Side-chain swaps in a nanobody against a PadR family regulator

The target was a PadR family transcriptional regulator from an Acidobacteriota bacterium.

Target sequence: MTEPYLGEFEQTVLLAILRVGDDAYAIPILDQIHEHTGRRVARGALYTALDRLEAKGCLRSRVGEPLAERGGRARRYYTVTPGALRALKQARASLLRLWRGLEARLDSKS

Starting nanobody sequence: QVQLQESGGGLVMTGGSLRLSCAVSGRTDSVALMAWFRQAPGKEREFVSGMDFLFGTTYSADSVKDRFTISRDKTKNTVYLQMNSLKPEDTAVYYCAAGLGFFRRGIRDEKHYDYWGQGTQVTVSS

Predicted structure:
Amino acid sequence: MTEPYLGEFEQTVLLAILRVGDDAYAIPILDQIHEHTGRRVARGALYTALDRLEAKGCLRSRVGEPLAERGGRARRYYTVTPGALRALKQARASLLRLWRGLEARLDSKS
Amino acid sequence: QVQLQESGGGLVMTGGSLRLSCAVSGRTDSVALMAWFRQAPGKEREFVSGMDFLFGTTYSADSVKDRFTISRDKTKNTVYLQMNSLKPEDTAVYYCAAGLGFFRRGIRDEKHYDYWGQGTQVTVSS
């Protein structure tokens, strides 16, 4: 099966979900993106990406138990799929091939 | 599409052993979790043992924890349940299940499993 194409932000979201680990939901996902990239992402943009990634088969979601701190409203949790892991590996490998031979030129010259 | 086929069930005496097999076919590279569930007559289906395929971590219900072991043979696309020291209360139909997302903490919850086998009967006699 051909792995889906992943845009830069989609890769960022998937990697953030992996860094959160178990029980990833919107807030810790945004925190991981901010912590590691400096980006403050609007919740709407995140939810749009999560929906698209799920439609592509890169995420699975489930509704968790209601939480008192959310007024009894359930929280939606996300996890990556094996297909998403393969797509991430392909995206990284492609970029590394393009970087090959450029690191010294870009880092050491002035 | 993932297909699951259980085998290895049967009749065994109390204290005996059985090994159940679950052959996985179709889109086997889509599977993130595998688990065994069981359902005794008149009871709800319950989690027995499971494995996440990301780290290979195994999980078991407290009632079977030191008696049952889940394992995997990647080359045969097969998951096993080794059942030792069997008791009459282990009598049930055993189901193999496969999930497509790495919901590790929810591995005990059947809603995270997308594909199910037909089940194999295990009967433990006194």

All structures and effects on binding were computed, not measured.

1. F103Y was a large predicted gain for binding over the starting design. In the binder's CDR3, Phe103 had rested against target Arg60, Ser61, Arg62 and Thr79, whereas Tyr103 lay against Asp22 and Thr79. Binder Arg104 and Arg105 formed backbone hydrogen bonds to target Asp22, giving up a salt bridge and a packing contact with it, respectively. Binder Leu54 reached target Leu85, and binder Arg27 no longer sat near the like charge of target Arg86. The hydroxyl may have favored a broader reseating of the interface. The swap was kept.

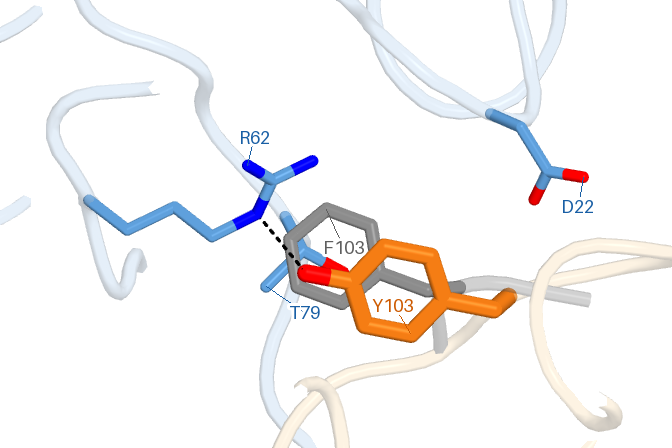
F103Y near target Asp22, Arg62 and Thr79, with the old binder laid onto the new pose, the old side chain gray, the new one orange and target residues blue. Throughout, dashed lines are the polar contacts of just the one model drawn; some don't hold up in repeat predictions, and the text doesn't count them.

2. R104T in the binder was expected to leave affinity about unchanged. Thr104 retained the backbone hydrogen bond to target Asp22 and added one from its side chain. The long, charged arginine therefore seemed dispensable at this stage, but the swap was not carried forward.

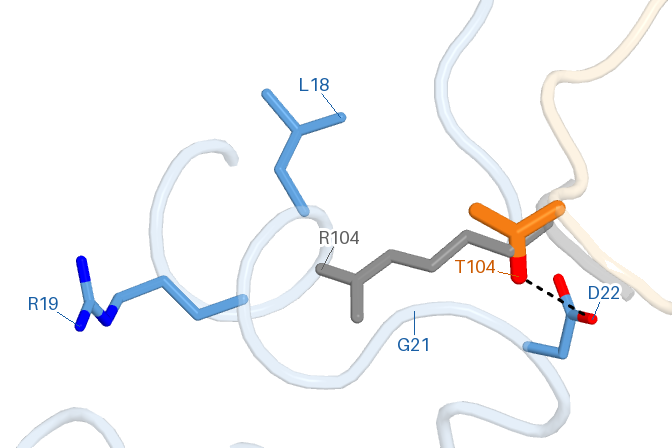
R104T with target Leu18, Arg19, Gly21 and Asp22.

3. Taken alone, the H112F variant was predicted to bind less tightly than the best design so far. Both histidine and phenylalanine at this CDR3 position leaned on target Arg62, so the contacts did not explain the drop. His112 stayed.

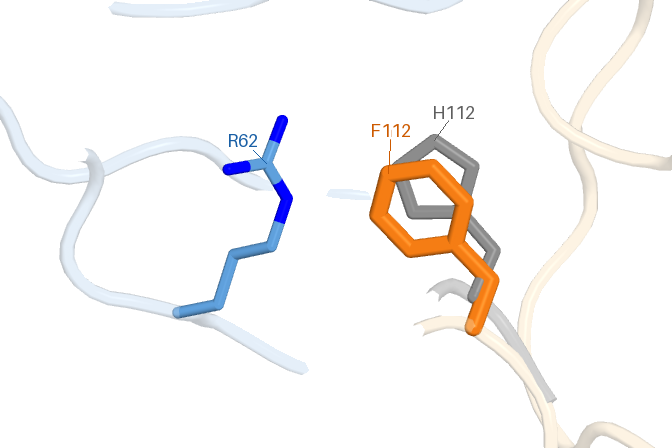
H112F beside target Arg62.

4. G101L, set against the best design so far, came out far worse in the prediction. Gly101 in CDR3 had only grazed target Arg60, Thr79 and Val80, and the leucine variant could not be placed reliably on the target. The loop may have needed glycine's small size or its unusual backbone angles.

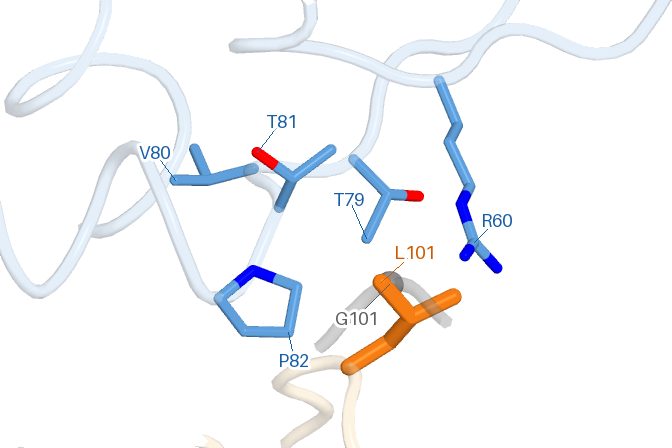
G101L with target Arg60 and Thr79 through Pro82.

5. H112A was a large predicted loss for binding. Binder His112 had lain against target Arg62, and with alanine no dependable complex emerged. Removing the ring may have cost support for that contact or for the shape of CDR3.

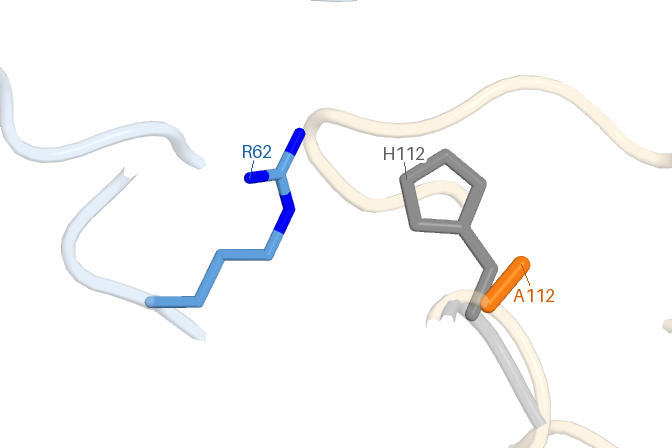
H112A beside target Arg62, with the variant laid onto the earlier design's pose.

6. H112Y in the binder was expected to lower affinity sharply. Tyr112 still met target Arg62, as histidine had, leaving the cause unclear. Since alanine and both larger aromatics fared worse, histidine's particular size and polarity may have mattered.

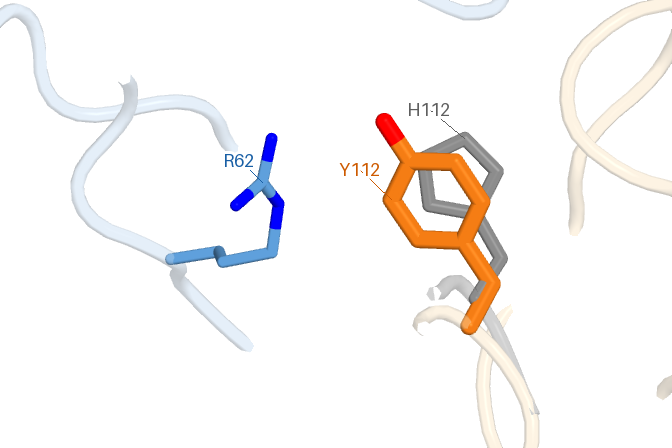
H112Y beside target Arg62.

7. The L54F variant was predicted to bind more tightly than the best design so far. In CDR2, Leu54 had touched target Leu85, while Phe54 spanned both Leu85 and Leu18. Neighboring binder Phe55 also reached target Leu18. The broad ring probably covered these hydrophobic helix residues more fully, and the swap was carried forward with F103Y.

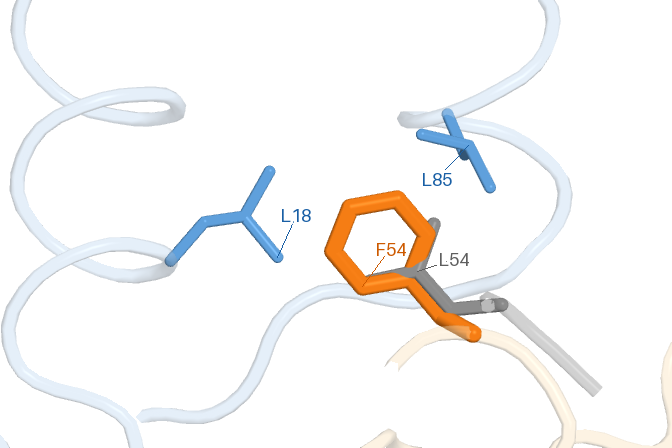
L54F with target Leu18 and Leu85.

8. For A32F versus the best design so far, the computed result was far worse. Ala32 in CDR1 had sat against target Pro82, and the phenylalanine variant yielded no trustworthy binding arrangement. A space suited to a methyl group probably could not take a ring.

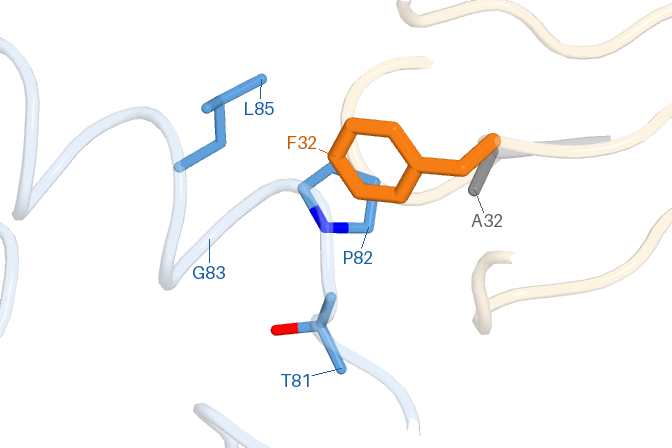
A32F near target Thr81, Pro82, Gly83 and Leu85, with the variant laid onto the earlier design's pose.

9. D29H was a large loss for modelled binding. Asp29 in CDR1 had engaged target Arg86 through a salt bridge, packing and a backbone hydrogen bond, of which His29 kept only the last. Binder Phe54 and Phe55 also came away from target Leu18. Losing the negative charge may have loosened the neighboring hydrophobic patch as well.

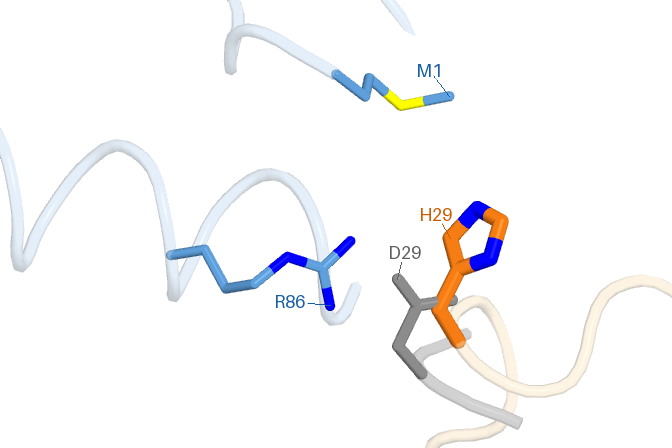
D29H with target Met1 and Arg86.

10. Y103E in the binder was expected to lower affinity. Glu103 touched target Thr79 as tyrosine had, but brought a negative charge close to target Asp22. Binder Phe102 lost its backbone hydrogen bond to Thr79. Binder Arg105 gained packing and a salt bridge with Asp22, apparently too little to offset the repulsion and the lost bond.

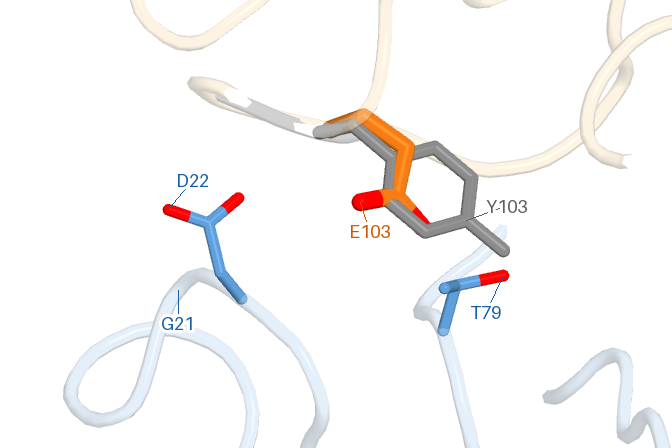
Y103E with target Gly21, Asp22 and Thr79.

11. On its own, F102W was predicted to give tighter binding than the best design so far. In CDR3, Phe102 had covered target Val80, Thr81, Pro82 and Leu85. Trp102 lay against Leu18 and Gly21 instead, preserving the backbone hydrogen bonds to Thr79 and Val80. Binder Phe54 took over target Val80, Thr81 and Pro82, while packing was lost between binder Asp29 and target Arg86 and between binder Phe55 and target Leu18. Trp102 and Phe54 seemed to share the surface more effectively, and the swap was kept.

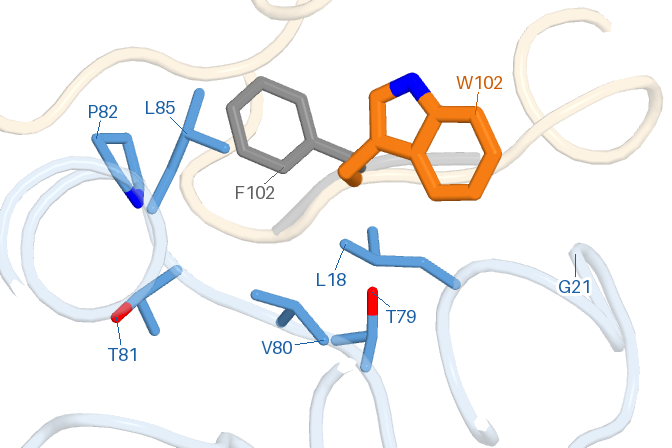
F102W with target Leu18, Gly21, Thr79 through Pro82, and Leu85.

12. D114R, compared with the best design so far, was computed to be worse. Asp114 in CDR3 had formed a salt bridge with target Arg60, and arginine replaced that pairing with neighboring positive charges, the likely cause. Binder Arg104 also lost a hydrogen bond to the backbone of target Val20.

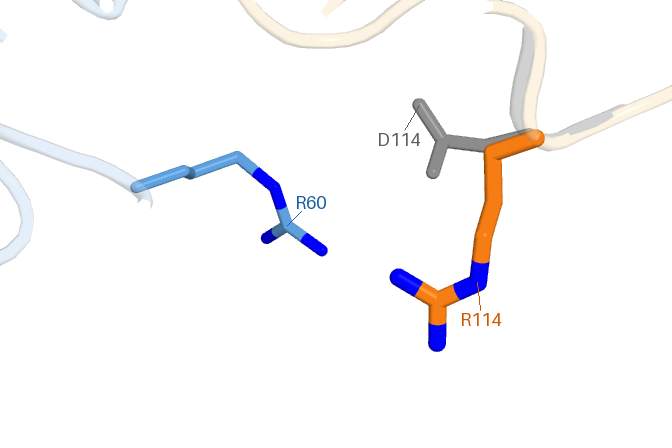
D114R beside target Arg60.

13. G101H was a large predicted loss for binding. Binder Gly101 had skimmed target Arg60, Thr79 and Val80, whereas histidine, like leucine, left the binder's placement uncertain. This suggested that the position tolerated bulk poorly, whether polar or hydrophobic.

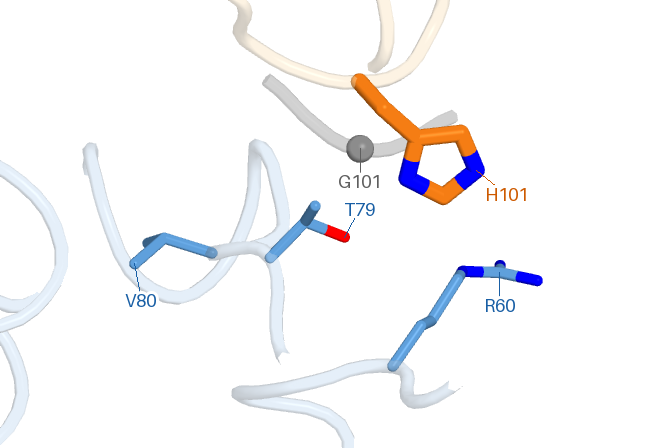
G101H with target Arg60, Thr79 and Val80.

14. F54I in the binder was expected to reduce affinity. Phe54 had contacted target Leu18, Val80, Thr81, Pro82 and Leu85, but Ile54 reached only Pro82 and Leu85. Hydrophobicity alone seemed insufficient without the ring's reach.

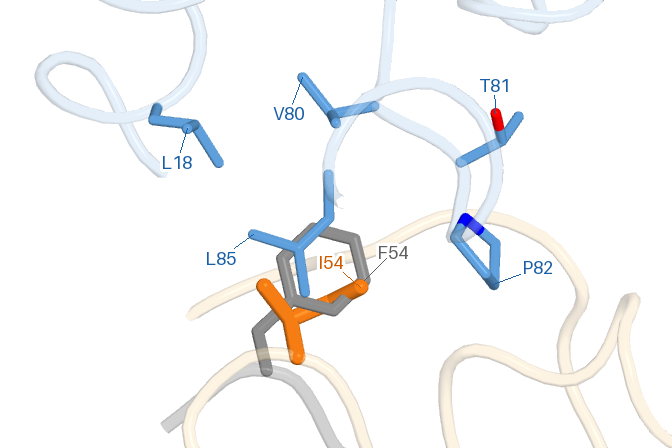
F54I with target Leu18, Val80, Thr81, Pro82 and Leu85.

15. The W102L variant was predicted to bind far less tightly than the best design so far. Leu102 held the backbone hydrogen bonds to target Thr79 and Val80 but lost tryptophan's packing against Leu18 and Gly21. Binder Phe54 also lost target Leu18, Val80 and Thr81, although binder Tyr103 gained contact with target Asp22. The large indole probably both filled its own site and helped seat Phe54.

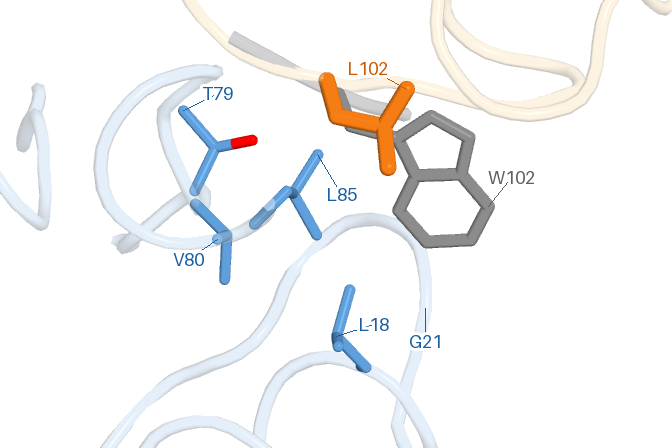
W102L with target Leu18, Gly21, Thr79, Val80 and Leu85.

16. S30T and the best design so far came out about equivalent in the prediction. Serine and threonine at this CDR1 position each only brushed target Pro82, so the added methyl presumably had little to act on. Ser30 stayed.

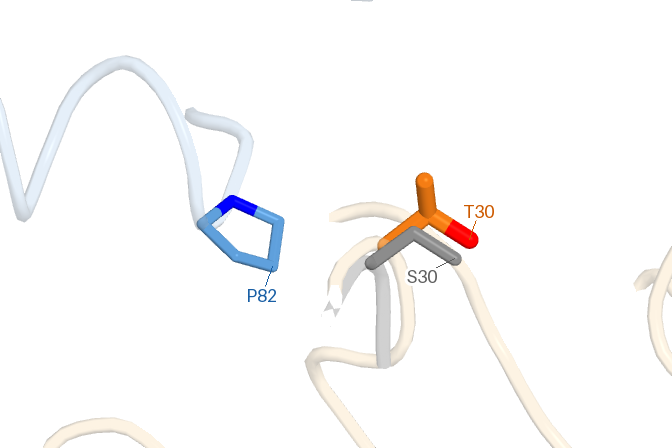
S30T beside target Pro82.

17. F54P was a large loss for predicted binding. Of the target patch under binder Phe54, proline retained only Leu85, losing Leu18, Val80, Thr81 and Pro82. It covered less than isoleucine had, and its constrained backbone may also have distorted CDR2.

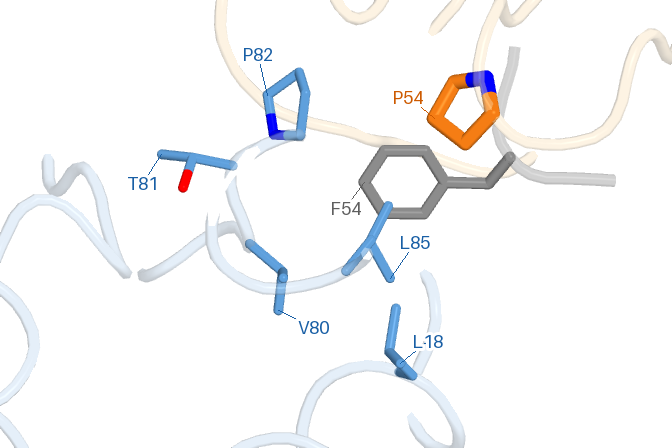
F54P with target Leu18, Val80, Thr81, Pro82 and Leu85.

The best design overall was L54F+F102W+F103Y. Its predicted binding was far better than that of the starting nanobody, and its interface was modelled with confidence.

Final sequence: QVQLQESGGGLVMTGGSLRLSCAVSGRTDSVALMAWFRQAPGKEREFVSGMDFFFGTTYSADSVKDRFTISRDKTKNTVYLQMNSLKPEDTAVYYCAAGLGWYRRGIRDEKHYDYWGQGTQVTVSS

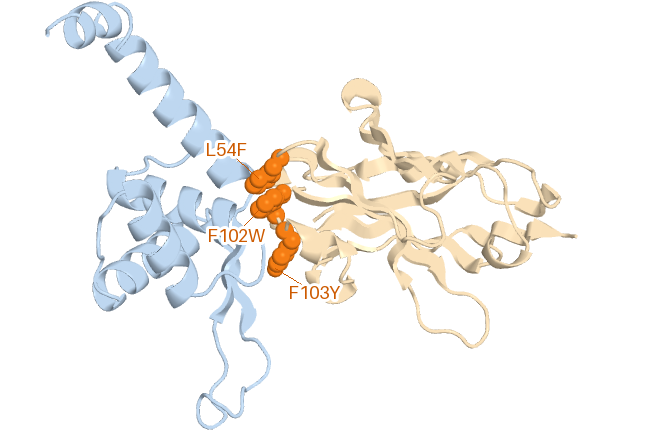
The final complex, with the target pale blue, the binder pale orange and the side chains of L54F+F102W+F103Y as orange spheres.

Against this target, the predictions favored large aromatics over the patch formed by Leu18, Gly21, Val80, Thr81, Pro82 and Leu85, specifically phenylalanine at binder position 54 and tryptophan at 102. They also favored tyrosine at binder position 103, against target Thr79. In the preferred arrangement, the CDR3 backbone hydrogen-bonded to target Asp22, Thr79 and Val80. Aspartate was preferred at binder positions 29 and 114, facing target Arg86 and Arg60, although only Asp114 kept its salt bridge in the final model. Binder His112 outperformed every replacement tried, for reasons the contacts left open.

The predictions disfavored bulk at binder Ala32 and Gly101, smaller side chains at binder positions 54 and 102, and swaps that put a like charge beside target Asp22 or Arg60.